Q: A tryptophan lies among the hydrophobic strand residues of retinoid-binding protein 7, where an 87-residue minibinder is modelled to rest a phenylalanine. How do substitutions there and elsewhere affect this binder?

Target: MTLRIDFATRKIAKMLKPQKVIEQNGDSFTIHTYSSLRNYSVTFKVGEEFDEDTKGLDNRKCKSLVTWDNDRLTCVQKGEKKNRGWIHWIEGDLLHLEMFCEGQVCKQTFQRA

Starting binder: GVINSAEVPGMTFREAARLSRRTGRPVRYVFRDHGAQFTLDQLRLLLRQARAKFEAAERAGDKRRARKFRRLMRAVKDQIRLKEAAQ

This is the structural model for those sequences.
């Protein structure tokens, strides 16, 4: 079972080729998420609530706030879905992403290119 | 110009905040997929999106894109079956 799940996951990742491009100036960020299926971009300043429209992802409007949690960027996305948000952080050459919504957690890891 | 994050390996977002303020230069990162875990809900969303792209490619007569998205749909359906069977 584990080998079959790993194979299927690698096949999807190979087809999507997800990539993050981030530009940061002080506490201001633009995060681009590219894939063969959809692209999404968000711009924010840490500590300042902003209106977000997740067009290309799940197409939901929310009020979003990114804050620092030590070296982590933690986002709360207030809208129809409860307990929705994400956490981005760097560990060596890896970028970690946890996305959560209504008790479900998705984890992604990206390597510095 | 920008500071390429690769020039300072392991630099965190907080460190980059200080560096960019000190230098007046933004920091740019490029990261590529290294691993993913998809929830069942995310797989279902991926399937809907891939199906929409496939249908658009068929309407446009773009056989190469239609084949690409058909393969993606199959891969996502396979993963859905595996996760549903493991419940």
């Amino acid at each position: 079972m584990t080998l079959r799940i790993d194979f299927a996951t690698r096949k999807i990742a190979k087809m999507l080729k997800p990539q993050k491009v981030i530009e940061q100036n002080g506490d201001s960020f633009t995060i681009h998420t590219y894939s063969s299926l959809r692209n999404y971009s968000v711009t924010f300043k840490v500590g300042e609530e902003f209106d977000e429209d997740t067009k290309g992802l799940d197409n939901r409007k929310c009020k979003s706030l990114v804050t620092w949690d030590n070296d982590r960027l933690t986002c709360v996305q207030k809208g129809e879905k409860k307990n929705r948000g994400w956490i981005h952080w760097i560990e060596g050459d890896l970028l970690h992403l946890e996305m959560f919504c209504e008790g479900q957690v998705c984890k992604q890891t990206f390597q510095r290119a | 110009g920008v500071i390429n994050s690769a020039e300072v390996p392991g630099m965190t977002f907080r460190e980059a905040a200080r560096l960019s303020r000190r230098t007046g230069r933004p920091v740019r990162y490029v990261f590529r997929d290294h691993g993913a875990q998809f929830t069942l809900d995310q797989l279902r969303l991926l399937l809907r999106q891939a199906r929409a792209k496939f249908e658009a490619a068929e309407r446009a007569g773009d056989k190469r894109r239609a084949r690409k998205f058909r393969r993606l749909m199959r891969a996502v359906k396979d993963q859905i079956r595996l996760k549903e069977a493991a419940q």

A: The structures and outcomes here are all computed, not measured. That tryptophan is the target's W68. The binder sets its first helix against it, runs a strand and loop along the target's strands, and brings its other helices against the target's helix and nearby loops. Each candidate is compared with the working design, the best so far.

Q: What does F13M + T39L do?

A: Predicted binding is unchanged. In the binder's first helix, methionine keeps most of the phenylalanine's hydrophobic contacts, including target W68, but loses I22 and L95. Loop residue L39 adds target Q104 to its C106 contact. Gains and losses may cancel, and neither substitution is kept.

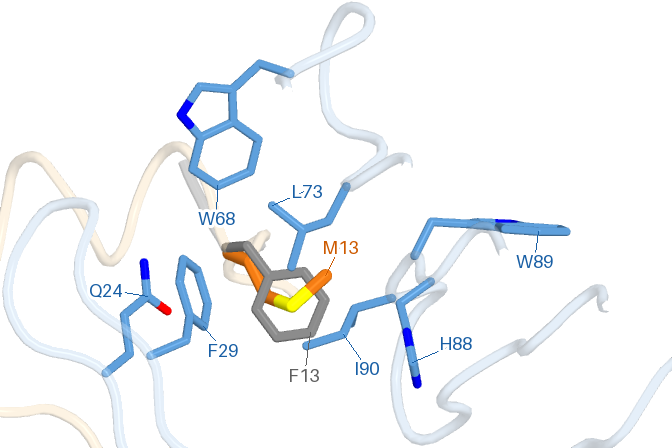
F13M near target F29, W68 and W89, with the old side chain gray, the new one orange and target residues blue. Dashes in these pictures mark polar contacts in a single prediction; the text follows the consensus of the predictions, so the two can differ.

Q: And F13Y + Y29R?

A: This is expected to hurt badly. No reliable bound arrangement emerges, so new contacts are unknown. On the binder's strand, Y29 lies against target I22 and I90 and hydrogen-bonds to Q24. A charged arginine may suit that spot poorly, but this pair cannot separate the substitutions.

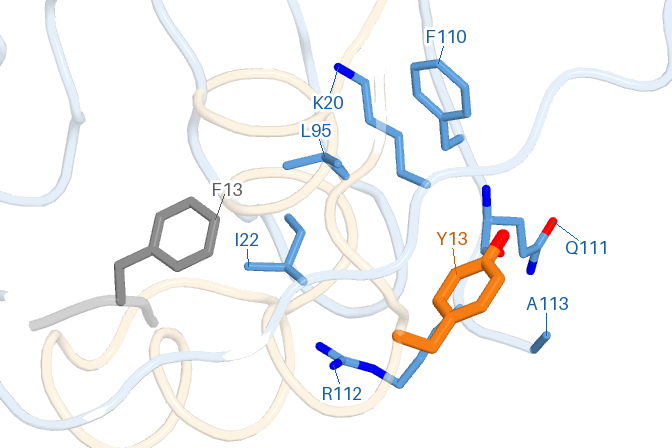
F13Y, with the variant laid onto the earlier pose and target I22, L95 and F110 drawn.

Q: What about P26A + V30A?

A: Predicted binding stays level. Loop residue A26 only grazes target N25, which proline rests against. A30 loses side-chain contact with target Q19 and A113 but keeps the backbone hydrogen bond to A113, suggesting that strand pairing matters more here than side-chain size.

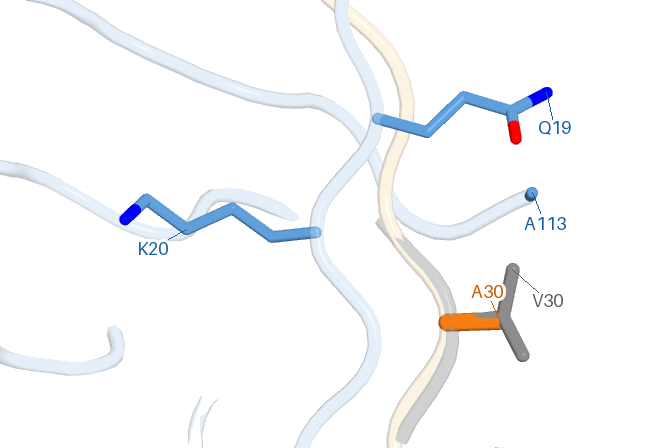
V30A beside target Q19, K20 and A113.

Q: How does A17Q fare?

A: It leaves predicted binding unchanged. This first-helix position still touches target G26, and glutamine adds a hydrogen bond to D27. Such a bond may gain little if water serves both partners equally well.

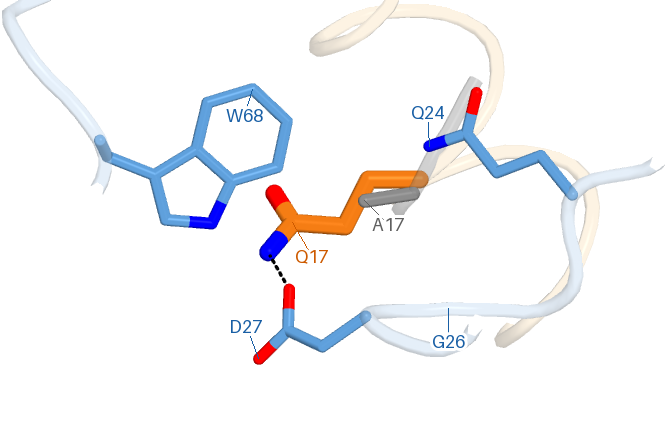
A17Q near target Q24, G26, D27 and W68.

Q: What comes of V27L + L72I?

A: No real change is predicted. Strand residue L27 keeps the backbone bond to target Q24, and I72, in the third helix, still meets target M15 and L16. Both preserve hydrophobic character, though some contacts shift elsewhere.

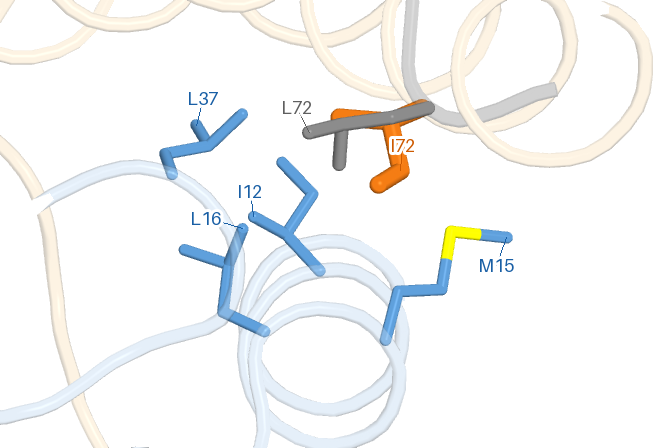
L72I near target I12, M15, L16 and L37.

Q: And F13Y alone?

A: Predicted binding is unchanged. Tyrosine retains the phenylalanine's contacts and adds a hydrogen bond to target H88. Since the hydroxyl is tolerated, Y29R is the likelier cause of the earlier collapse.

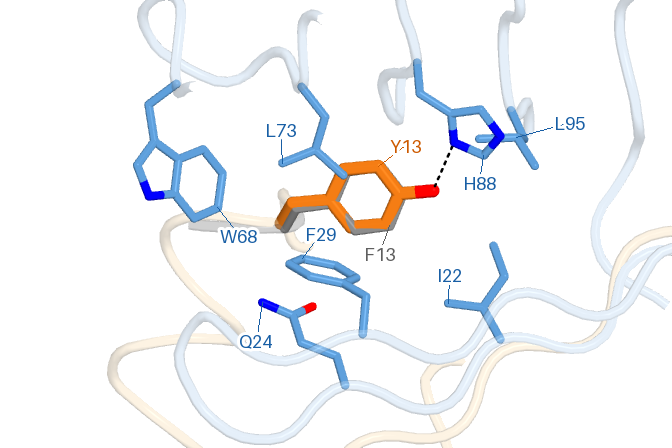
F13Y among target F29, W68, H88 and L95.

Q: What does H34R + Q37S do in the binder's loop?

A: It is expected neither to help nor to hurt. R34 keeps histidine's packing against target L94 and T109 through Q111, but loses the hydrogen bond to Q111. S37 adds a side-chain bond to the backbone of target K107. Both positions keep their backbone pairing.

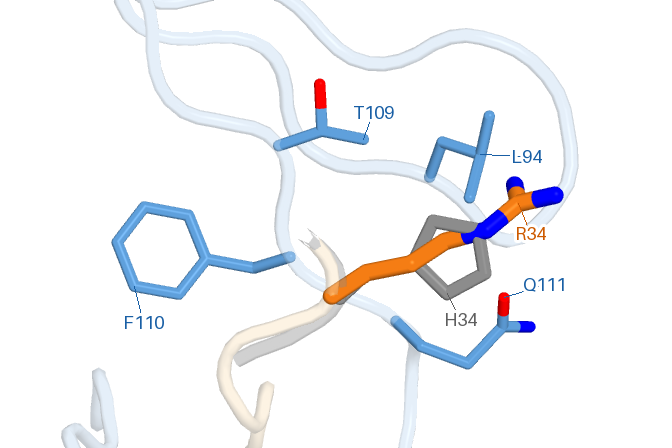
H34R beside target L94, T109, F110 and Q111.

Q: How about R28I + V30M?

A: Predicted binding holds steady. On the strand, I28 settles against target E23, which arginine only brushes. M30 loses valine's packing with target Q19 and A113 but retains the backbone bond, as alanine does. The starting binder remains the working design.

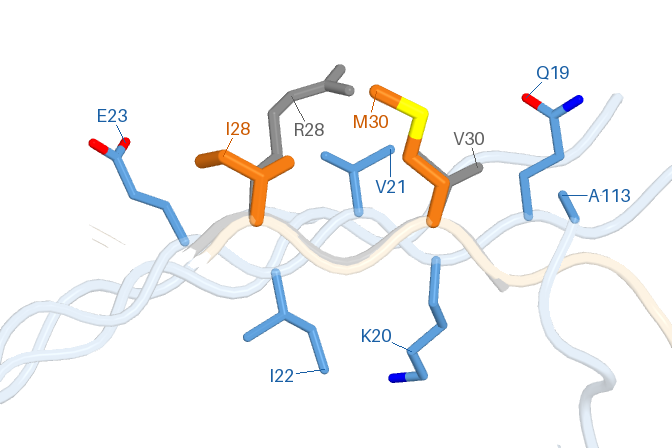
R28I + V30M along target Q19 through E23 and A113.

Q: And G10D + A17H?

A: The pair leaves predicted binding about the same. H17 reaches target W68 and hydrogen-bonds to D27, while binder R21 loses its salt bridge to that aspartate. Loop residue D10 gains contact with target G92 but sits near the like charge of D93. These effects may offset one another.

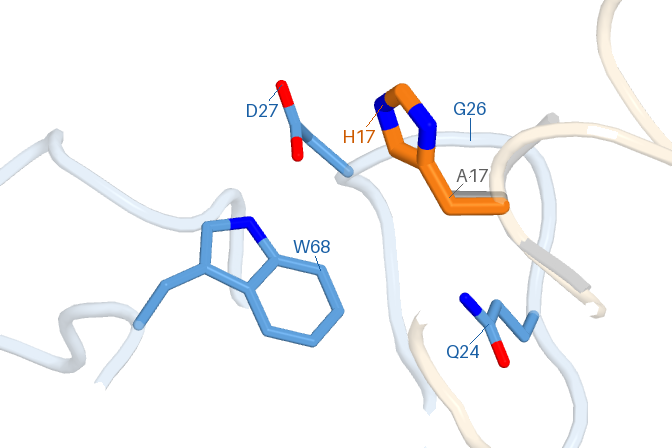
A17H near target Q24, G26, D27 and W68.

Q: What happens with F31Y + A36M?

A: Predicted binding is improved, and this becomes the working design. Strand residue Y31 stays against target L95 and F110 through R112, losing I90. In the loop, where alanine makes little contact, M36 reaches target A13 and P18. That added hydrophobic packing is a plausible reason, though neither substitution is isolated.

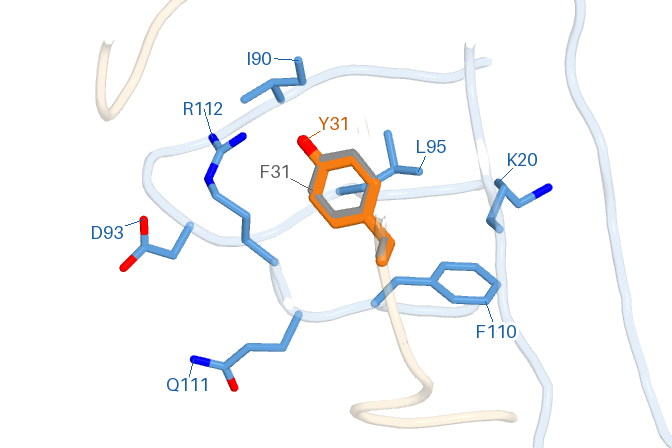
F31Y near target K20, I90, L95, F110 and R112.

Q: What about Y29D + L82A?

A: Predicted binding is sharply reduced, and the complex cannot be modelled with confidence. Aspartate replaces the ring lying against target I22 and I90 with a small charged group, while alanine shortens a third-helix side chain that meets target R4 and I5. Either could contribute, although the loss resembles that of the Y29R pair.

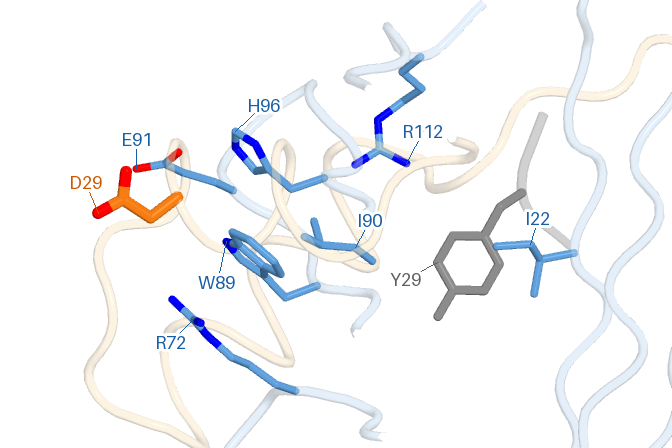
Y29D, with the variant laid onto the earlier pose near target I22, I90 and R112.

Q: How does Q37E fare?

A: It is expected to help, and is carried forward. Glutamate keeps the backbone pairing with target K107, adds a side-chain hydrogen bond to that backbone and touches C106. Binder T39 and D41 also gain contacts with target Q104. Serine makes a similar K107 bond without benefit in its pair, so the better seating of the whole stretch may matter more. No salt bridge to K107 appears.

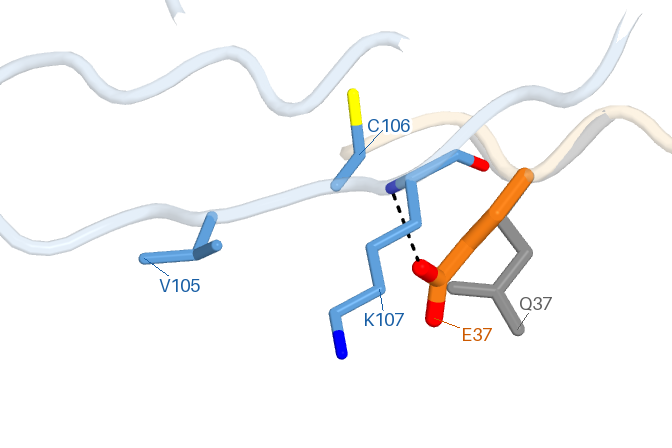
Q37E beside target V105, C106 and K107.

Q: And H34D + L46M?

A: Predicted binding is improved, and both join the working design. In the second helix, M46 presses against target I12, L16 and L37, where leucine makes only glancing contact. D34 gives up histidine's packing and T109 pairing and merely skims target R10.

The binder's strand also slides by two residues. Y29 takes Y31's place against target L95, F110 and R112, Y31 moves to A13, K14 and P18, and R32 now pairs with T109. The methionine's packing, the new register or both could explain the gain.

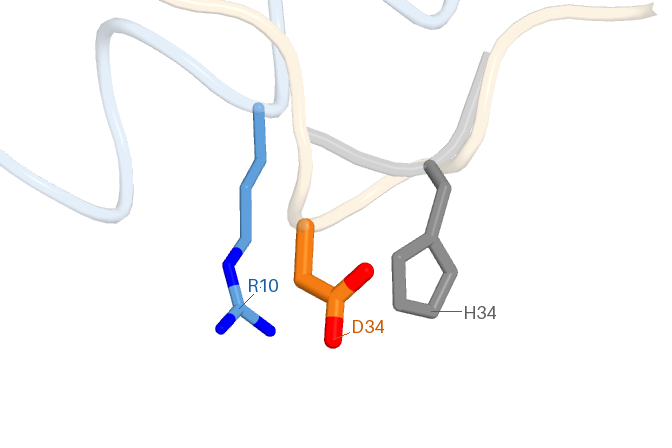
H34D near target R10, with the old binder laid onto the new pose.

Q: What does Y29N + Y31F do?

A: It is expected to hurt a great deal. The strand slips back to its earlier register: N29 pairs with target I22 and hydrogen-bonds to R112, while F31 takes the L95 and F110 site, leaving A13, K14 and P18. One ring now serves where two did, which probably costs packing, though the individual effects are unresolved.

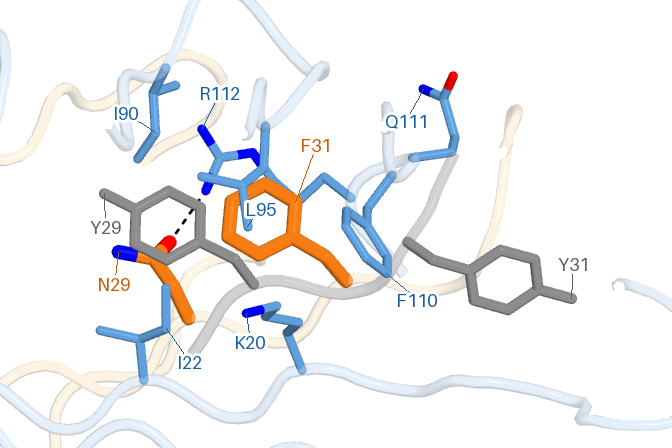
Y29N + Y31F near target I22, L95, F110 and R112, with the old binder laid onto the new pose.

Q: How about V30N + Q49S?

A: This pair reduces predicted binding. N30 keeps the backbone pairing with target Q111 and trades packing against Q19 for a hydrogen bond. In the second helix, S49 still touches target L37 and bonds to R38, but loses glutamine's bonds to the backbone of G56 and L57, presumably because it is too short. Either substitution could be responsible.

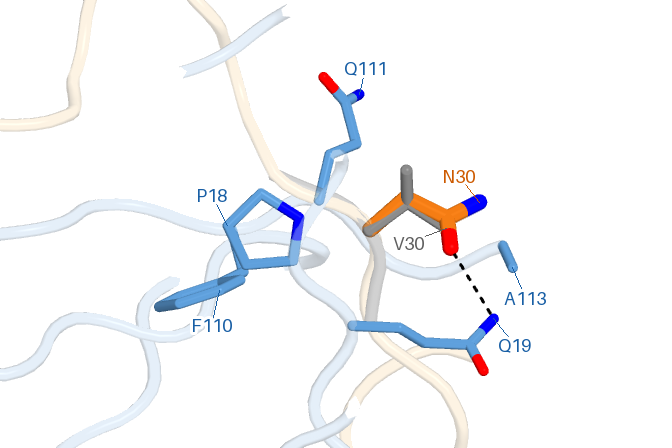
V30N near target P18, Q19, F110 and Q111.

Q: And Q49L?

A: Predicted binding is reduced. Leucine keeps the contact with target L37, but its side chain cannot hydrogen-bond to R38, G56 or L57. Together with the serine result, this suggests that the position needs both reach and polarity.

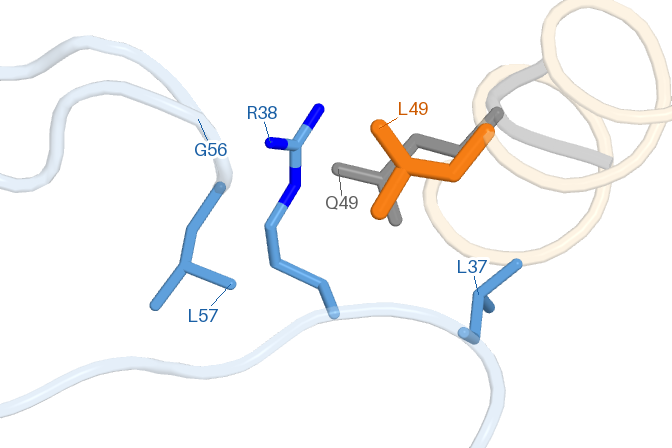
Q49L beside target L37, R38, G56 and L57.

Q: What comes of S5E + Y29Q?

A: A large reduction in binding is predicted. Loop residue E5 contacts target R112, where serine has no lasting partner. Q29, however, leaves the L95 and F110 site and pairs with target I22, as in the earlier register, and binder L40 and D41 lose their backbone bonds to target Q104. Removing the ring is the likelier cause, given the other candidates that replace Y29.

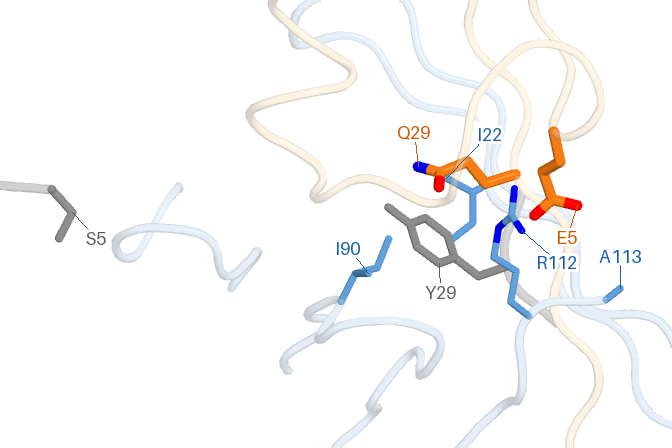
S5E + Y29Q near target I22, I90, R112 and A113, with the old binder laid onto the new pose.

Q: Which design is best overall?

A: The one carrying F31Y + H34D + A36M + Q37E + L46M. Its predicted binding is greatly improved over the start, and its interface is modelled with confidence.

Final binder: GVINSAEVPGMTFREAARLSRRTGRPVRYVYRDDGMEFTLDQLRLMLRQARAKFEAAERAGDKRRARKFRRLMRAVKDQIRLKEAAQ

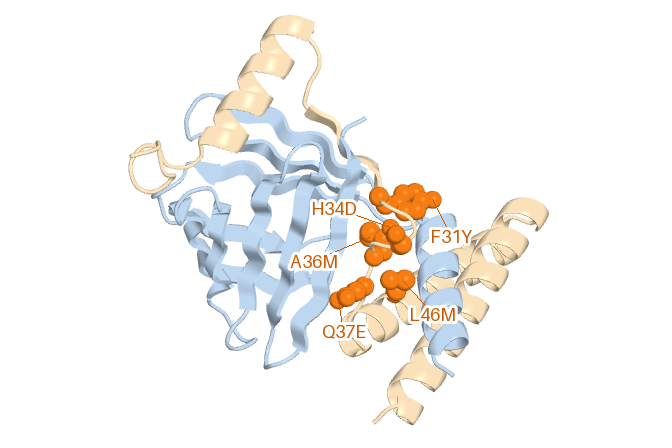
The whole final complex, with the target pale blue, the binder pale orange and side chains that differ from the start as orange spheres.

Q: What does this target want from a binder?

A: The predictions favor a strand and loop paired with the target's backbone at P18, K20, I22, K107, T109 and Q111, supported by large hydrophobic side chains. Binder F13 sits among target F29, W68 and I90, where tyrosine or methionine also appears tolerated in the starting arrangement. Y29 covers target L95 and F110, and Y31 lies against A13 and P18. Methionines at binder positions 36 and 46 reach the target's helix, though each arrives with a partner substitution. Among polar residues, the models favor glutamate at 37, beside target C106 and K107, and glutamine at 49, reaching the backbone of G56 and L57.

They argue most strongly against replacing Y29 with a charged or amide side chain: every such candidate is expected to hurt badly, although each carries a second substitution. A short or nonpolar residue at 49 is also disfavored, and extra hydrogen bonds from positions 13 and 17 bring no predicted gain.